The starting design is a 112-residue nanobody (VHH) directed at a putative PIN-family toxin component of a toxin-antitoxin system from a Gemmatimonadota bacterium. Its CDR loops lie mainly against target helices, while its framework rests along a strand and the adjoining loop. Every structure and outcome described here is computed rather than measured.

Starting design: EVQLVESGGGLVQAGGSLRLSCVASGITIENYVMAWYRQPPGNERDWVATIYKGYTNYADSVKGRFTVSRDNAKNTLYLQMNSLEPEDTATYYCWDSRSSIWGQGTLVTVSS

Target: MTRIVLDTNVLISAILNPHGSPGIILDLVFDQKASLCLSAPLIDEIQRVIHYEKMVDLLKRGGKTVEQAGEIVDKIVAIAELTAGRREVSLIDADPDDNMVLGCALEAEADYIISGDRHLTALSDFQDIPILTPRAFLDMQVNS

The two are predicted to dock like this:
Amino acid sequence: MTRIVLDTNVLISAILNPHGSPGIILDLVFDQKASLCLSAPLIDEIQRVIHYEKMVDLLKRGGKTVEQAGEIVDKIVAIAELTAGRREVSLIDADPDDNMVLGCALEAEADYIISGDRHLTALSDFQDIPILTPRAFLDMQVNS
Amino acid sequence: EVQLVESGGGLVQAGGSLRLSCVASGITIENYVMAWYRQPPGNERDWVATIYKGYTNYADSVKGRFTVSRDNAKNTLYLQMNSLEPEDTATYYCWDSRSSIWGQGTLVTVSS
Repeated sequence: MTRIVLDTNVLISAILNPHGSPGIILDLVFDQKASLCLSAPLIDEIQRVIHYEKMVDLLKRGGKTVEQAGEIVDKIVAIAELTAGRREVSLIDADPDDNMVLGCALEAEADYIISGDRHLTALSDFQDIPILTPRAFLDMQVNS
Repeated sequence: EVQLVESGGGLVQAGGSLRLSCVASGITIENYVMAWYRQPPGNERDWVATIYKGYTNYADSVKGRFTVSRDNAKNTLYLQMNSLEPEDTATYYCWDSRSSIWGQGTLVTVSS
């Protein structure tokens, strides 16, 4: 089973728009067609982000409360393979959020990192772990 | 203030059993993801088990031997550890996903 790490924005996008590429990827995880890996620091960031005022407003427009989003996150965490988040990564950009994603991928021995972040996808891979956009990952699943 | 207090660790012989407890305060564990991790001496902290409502998940190394559960009335998380092996020797921590808080840990030593 393919082991994936999603950056925080991809996971949040899946909650906000279940029908977009991030949402379809999350469906694969719930259908047990892919295995999601998360770390304790990534979970903490996801929980923090869903409480930002801007994010609460976006959820409300989509007909969801912060509590409902939190329940979706809890379901995601409950089925994920967890890591402690001790793998420290210091990429040249020094973006803490990106480094947490990369650290999780190394610790979990992920097959793919899925990100919409251009400075991550511009790397193409990290220590032989490919970095793909949500669309690119889904296109790969269709062609394979 | 969120606090998690682990207890129930100790010395046990291989093949034995222990039940760990984690008493929570400042949160209601009933509706949140709770987990057990462990840190073997001189090694990194590893995930052991997760519980969320009726869902449980386990690391492969403990599957079939460990059972996570909770008592919502006592606001307490449990880890039943059976068929213990020396490799299970570690400090065990409980963890709450919403506050991202760790407990102080309880030491389990499994002798051969």

Residues are numbered sequentially along each chain, not by an antibody scheme. The binder's Val33, in CDR1, lies against target Asp74 and Val77. In CDR2, Tyr52 covers target Asp74, Lys75 and Ala78, and Asn57 hydrogen-bonds to the backbone of Ala80. In CDR3, Trp95 meets target Ala40 and Ile43, Arg98 forms a salt bridge with Asp74, and Ser100 touches Asp44.

From the framework, Tyr37 hydrogen-bonds to the backbone of target Thr83 and rests on Thr83 and Ala84. Binder Arg45 contacts target Ala84 and Arg86, Trp47 lies over Glu81 and Leu82, and Glu44 sits near the like-charged Glu107. Each step mutates the running best, initially this design, and is compared with it.

## Step 1: S97K

The CDR3 mutation S97K is predicted to weaken binding. Ser97 only grazes target Ile43, Gln47 and Asp74, whereas lysine lies against Ile43 and Val77, hydrogen-bonds to Gln47 and forms a salt bridge with Asp74. However, binder Val33 loses its contact with Val77, and binder Trp95 its contact with Ile43. The long side chain seems to gain its interactions at its neighbours' expense, and Ser97 stays.

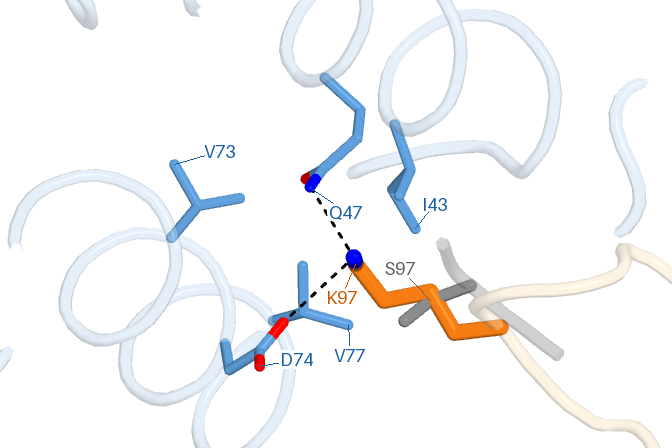
S97K is shown with the old side chain in gray, the new one in orange, and target Ile43, Gln47, Asp74 and Val77 in blue. In every panel, a dashed line is a polar contact in that particular model; the discussion ignores those that don't recur across predictions.

## Step 2: T50R

With T50R in CDR2, predicted binding is greatly reduced. Thr50 makes only glancing contact with target Ala78 and Leu82, and the arginine variant has no reliable placement. A long, charged side chain plausibly fits poorly beside these nonpolar residues.

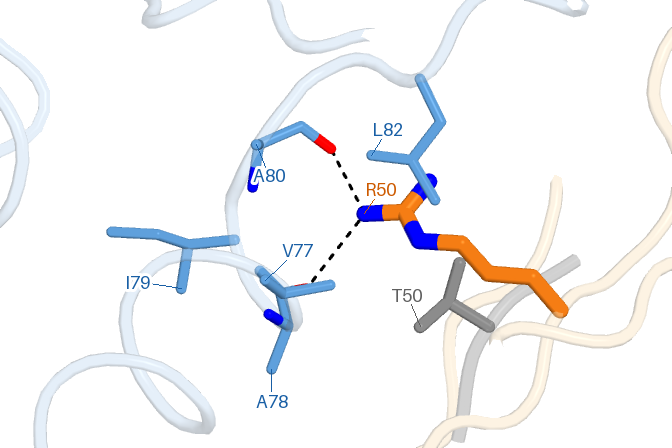
T50R is shown beside target Val77, Ala78 and Leu82.

## Step 3: N57D

N57D, also in CDR2, underperforms badly in silico. Asn57 hydrogen-bonds to the backbone of target Ala80, but no dependable complex emerges with aspartate. The two side chains have nearly the same shape, so the likely cause is the loss of a hydrogen-bond donor or the added negative charge.

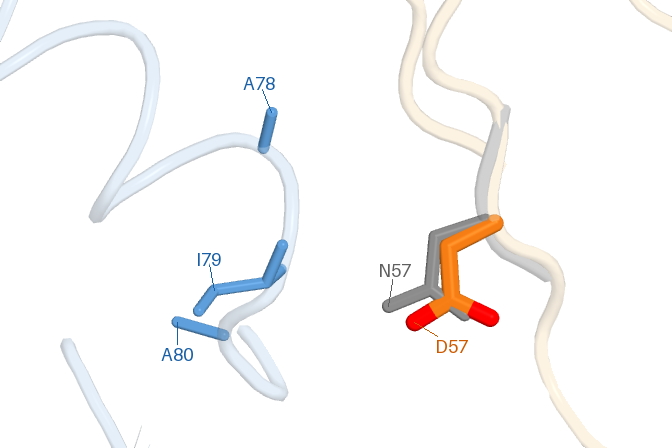
N57D is overlaid on the earlier pose, near target Ala78, Ile79 and Ala80.

## Step 4: R98N

Predicted binding is sharply reduced by R98N in CDR3. The variant's position on the target is uncertain, but short, neutral asparagine cannot reproduce arginine's salt bridge to target Asp74. That pairing may help anchor the loop to the helix.

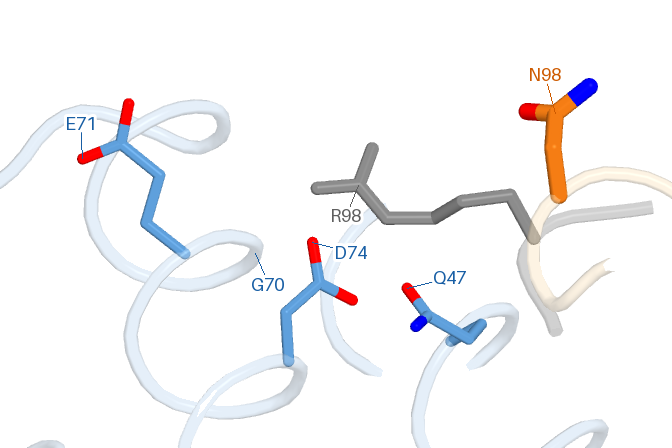
R98N is overlaid on the earlier pose, with target Gln47, Gly70, Glu71 and Asp74.

## Step 5: Y52R and W95F

Together, Y52R and W95F are predicted to weaken binding severely. The first removes the CDR2 ring covering target Asp74, Lys75 and Ala78, and the second shrinks the CDR3 ring against Ala40 and Ile43. No trustworthy arrangement results, and this step alone cannot separate their effects.

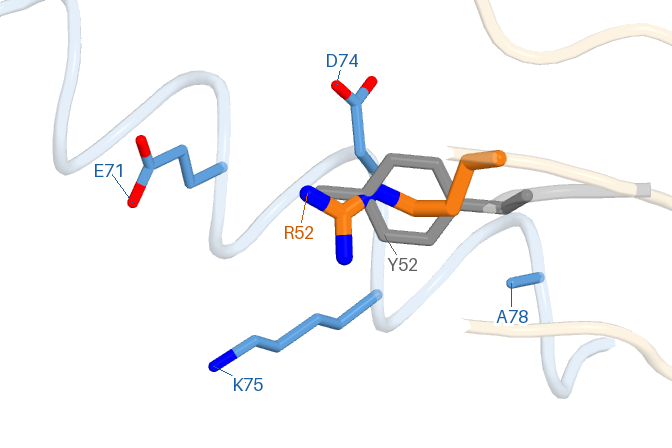
Y52R is shown with target Glu71, Asp74, Lys75 and Ala78.

## Step 6: V33H and W95Y

The pair V33H and W95Y underperforms by a wide margin in silico. Histidine puts a polar ring where valine meets target Asp74 and Val77, while tyrosine offers Ala40 and Ile43 less nonpolar surface than tryptophan does. Either could spoil the fit, but the modelled complex is too uncertain to show how.

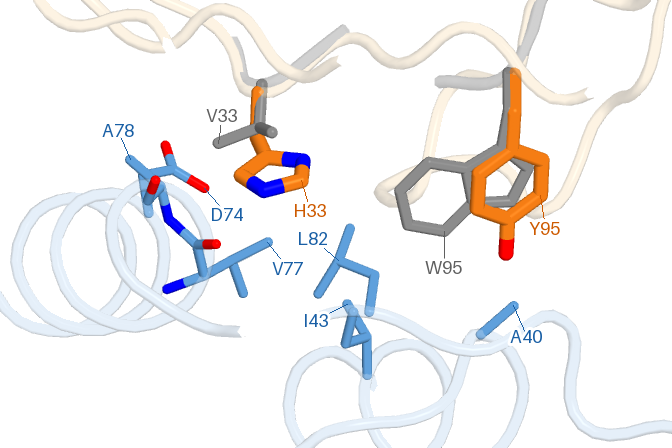
V33H and W95Y are overlaid on the earlier pose, near target Ala40, Ile43, Asp74 and Val77.

## Step 7: V33I

V33I is predicted to weaken binding greatly. Isoleucine keeps valine's branched, nonpolar character and adds just one carbon, yet the binder no longer settles convincingly on the target. This suggests that CDR1 has very little spare room against target Asp74 and Val77.

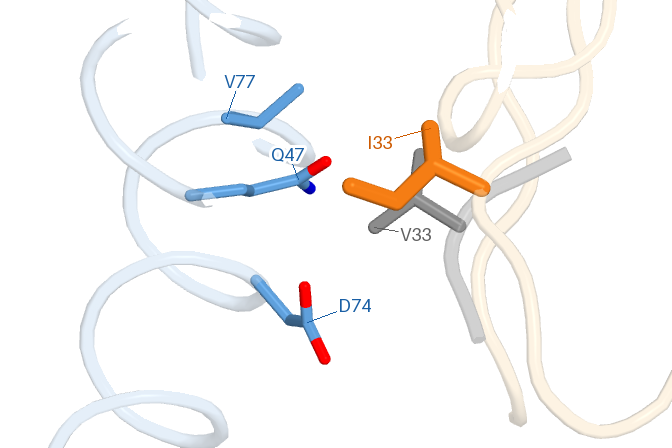
V33I is shown beside target Gln47, Asp74 and Val77.

## Step 8: Y52R and R98S

When Y52R is combined with R98S, predicted binding is much reduced. Both original residues engage target Asp74, the tyrosine through packing and the arginine through charge. The variant has no well-defined binding mode, so an arginine in CDR2 apparently cannot make up for the lost ring and CDR3 salt bridge.

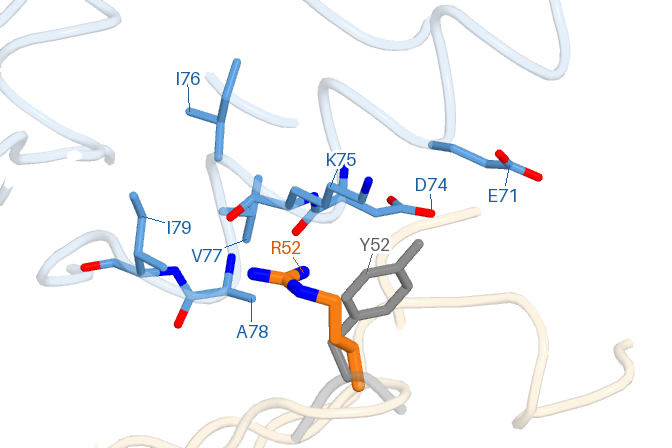
Y52R is overlaid on the earlier pose, along target Glu71, Asp74, Lys75 and Ala78.

## Step 9: Y52L and R98Q

The variant carrying Y52L and R98Q strongly underperforms in silico. Leu52 still touches target Asp74 and Ala78 but misses Lys75. Gln98 hydrogen-bonds to target Gln47, in place of the salt bridge to Asp74. Binder Glu44 also leaves the vicinity of target Glu107, but any relief of repulsion appears too small to offset these losses.

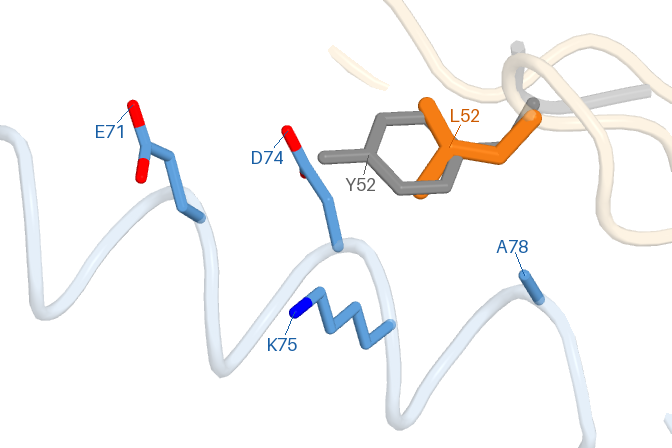
Y52L is shown with target Glu71, Asp74, Lys75 and Ala78.

## Step 10: Y52H

With Y52H, predicted binding is reduced. Like leucine, histidine keeps the contacts with target Asp74 and Ala78 and gives up Lys75, and binder Glu44 again moves away from target Glu107. Tyrosine's larger ring probably covers this stretch of helix more completely.

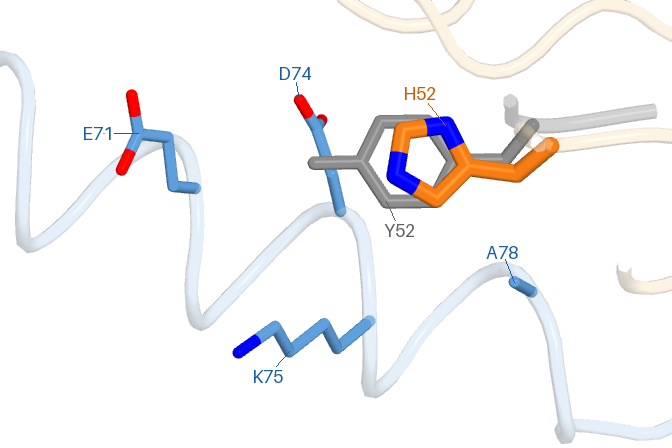
Y52H is shown against target Glu71, Asp74, Lys75 and Ala78.

## Step 11: R98K and S100K

The CDR3 mutations R98K and S100K are together predicted to weaken binding substantially. Neither lysine holds a persistent contact, so the salt bridge to target Asp74 and the packing against Asp44 disappear. Binder Trp95 also loses target Ile43. Positive charge near acidic residues is apparently insufficient without suitable geometry, though neither mutation can be blamed separately.

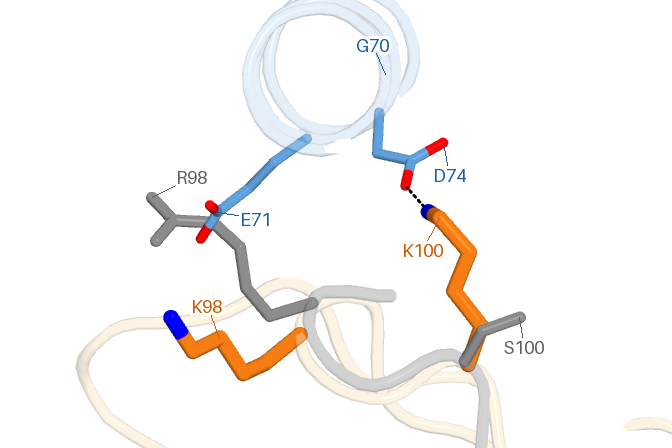
R98K and S100K are shown with the old binder overlaid on the new pose, alongside target Gly70, Glu71 and Asp74.

## Step 12: V33F

In silico, V33F underperforms severely. A bulky ring replaces the compact valine that meets target Asp74 and Val77, and no credible complex is found. As with isoleucine, crowding is the likely explanation.

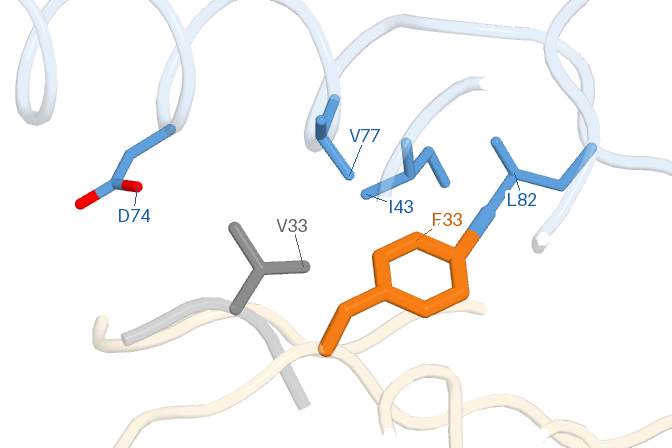
V33F is shown among target Ile43, Asp74, Val77 and Leu82.

## Step 13: Y52R

Y52R on its own leaves predicted binding greatly reduced. The binder cannot be placed reliably, perhaps because a flexible cation near target Lys75 is a poor substitute for a ring spanning Asp74, Lys75 and Ala78. This mutation could account for steps 5 and 8 by itself, so those steps say little about W95F or R98S.

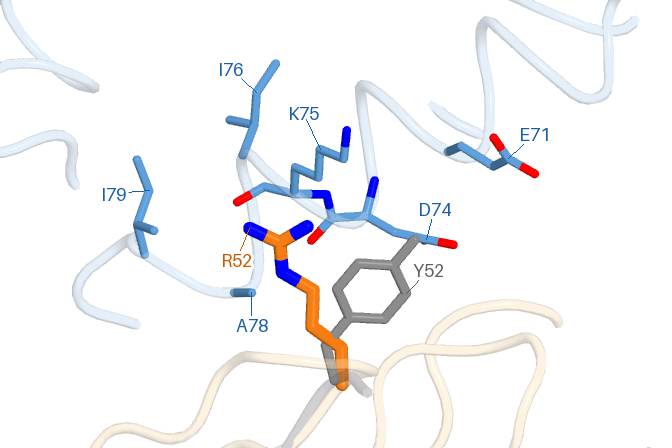
Y52R is overlaid on the earlier pose, beside target Asp74, Lys75 and Ala78.

## Step 14: S100N

S100N outperforms the starting design in silico and becomes the running best. Asn100 rests against target Asp44, just as serine does. A somewhat longer, neutral amide may suit this acidic neighbour, but no new hydrogen bond appears, and the contacts do not explain the gain.

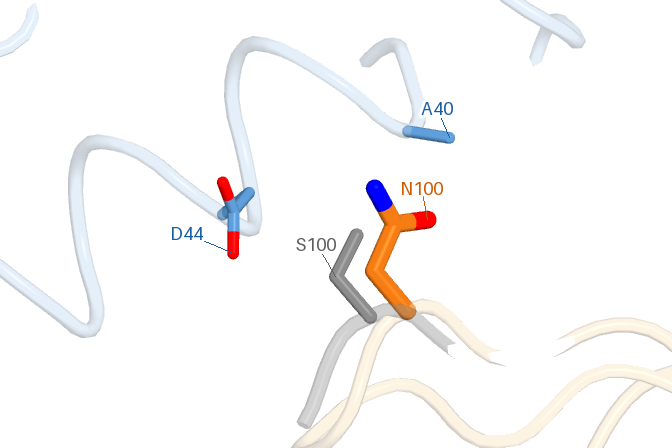
S100N is shown with target Ala40 and Asp44.

## Step 15: T50V and N57P

Adding T50V and N57P is predicted to weaken binding greatly. In the running best, Thr50 brushes target Val77, Ala78 and Leu82, while Asn57 hydrogen-bonds to the backbone of Ile79 and Ala80. Valine removes a hydroxyl, and proline cannot donate a hydrogen bond and may distort CDR2. The variant's placement is unresolved, as is each mutation's share of the loss.

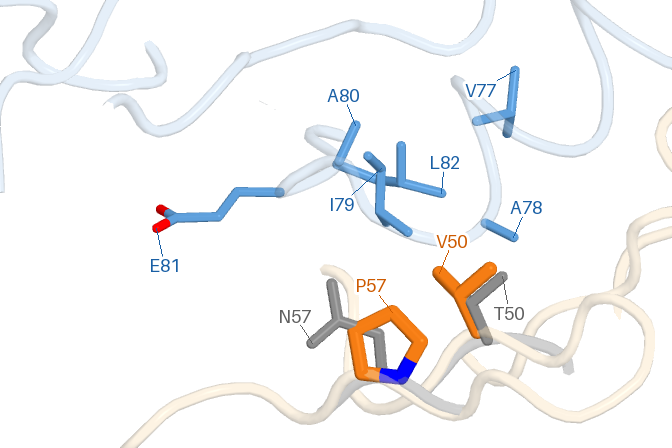
T50V and N57P are overlaid on the earlier pose, near target Ala78, Ile79, Ala80 and Leu82.

## Step 16: Y32R and V33T

With Y32R and V33T in CDR1, predicted binding is improved, and both join S100N in the running best. Tyr32 has no lasting target contact, and Arg32 only skims target Asp74. Thr33 preserves valine's packing against Asp74 and Val77, extends it to Ala78, and hydrogen-bonds with both the side chain and backbone of Asp74, partly through its own backbone. Elsewhere, binder Glu44 moves clear of target Glu107, and binder Tyr55 loses a contact with Ala78.

Threonine offers a hydroxyl within roughly valine's volume, which would suit a tight site beside a carboxylate. Neither mutation is tested alone, however, so the gain belongs to the pair.

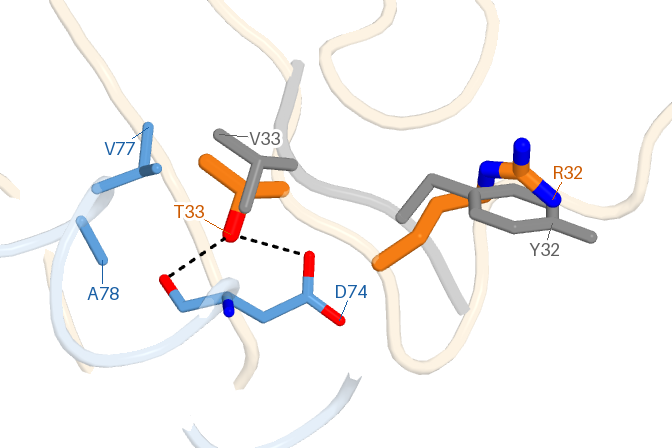
Y32R and V33T are shown with target Asp74, Val77 and Ala78.

## Step 17: T33H

T33H greatly underperforms the running best in silico. It removes the threonine that hydrogen-bonds to target Asp74 and nestles against Val77 and Ala78, leaving no convincing bound arrangement. Histidine can also form hydrogen bonds, so its size is the likelier problem, in keeping with the other enlargements at this position.

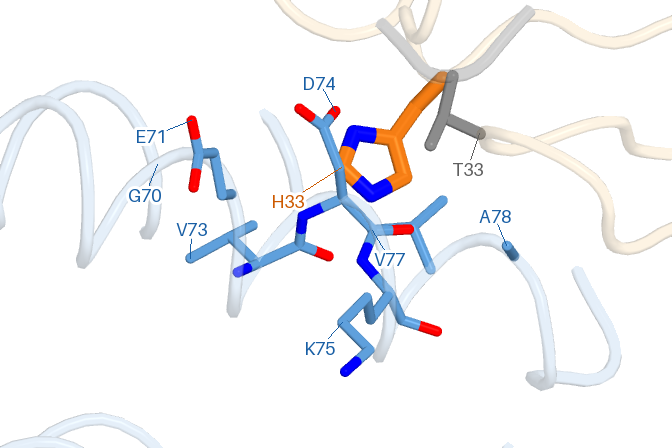
T33H is overlaid on the earlier pose, near target Asp74, Val77 and Ala78.

## Step 18: S97F

Predicted binding is heavily reduced by S97F. Where serine makes only light contact, phenylalanine presses against target Ile43, Gln47, Val73, Asp74 and Val77, and its backbone hydrogen-bonds to Gln47. Binder Tyr55 gains a hydrogen bond to target Lys75, and binder Arg98 gains packing against Asp74.

Yet framework Tyr37 loses its hydrogen bond to target Thr83 and its packing against Thr83 and Ala84. As with lysine, bulk at position 97 seems to add local contacts while dislodging others.

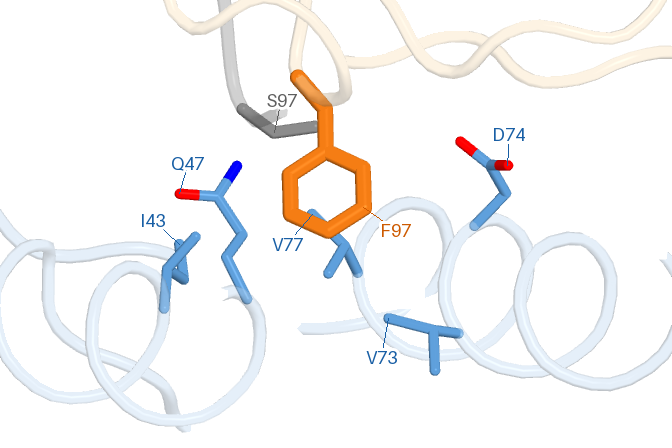
S97F is shown among target Ile43, Gln47, Val73, Asp74 and Val77.

## The resulting design

The best design overall carries Y32R, V33T and S100N. It far outperforms the starting design in silico, and its interface is predicted with confidence.

Final design: EVQLVESGGGLVQAGGSLRLSCVASGITIENRTMAWYRQPPGNERDWVATIYKGYTNYADSVKGRFTVSRDNAKNTLYLQMNSLEPEDTATYYCWDSRSNIWGQGTLVTVSS

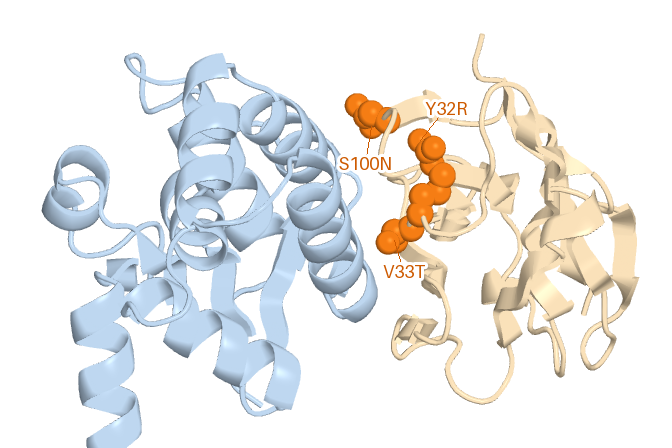
The whole final complex is shown with the target in pale blue, the binder in pale orange, and the side chains from Y32R, V33T and S100N as orange spheres.

The predictions favor a binder that surrounds target Asp74 with complementary side chains. Binder position 33 calls for a compact residue, best of those tried being threonine accompanied by Arg32. Position 52 prefers tyrosine, which spans target Asp74, Lys75 and Ala78, and position 98 prefers arginine for the salt bridge.

Neutral amides are favored at binder position 57, facing the backbone of target Ile79 and Ala80, and at position 100, against Asp44. Binder Trp95 supplies a broad nonpolar face to target Ala40 and Ile43, although it is never mutated alone. Framework Tyr37, Glu44, Arg45 and Trp47 extend the interface along the target's strand and loop, and alternatives to them are untested.

The predictions argue against enlarging binder positions 33 and 97, placing arginine at 50 or 52, making 57 acidic, or giving up Arg98. They favor close matches of size and hydrogen-bonding character that keep the loops and framework seated together, over bulky side chains that gain contacts in one place and lose them in another.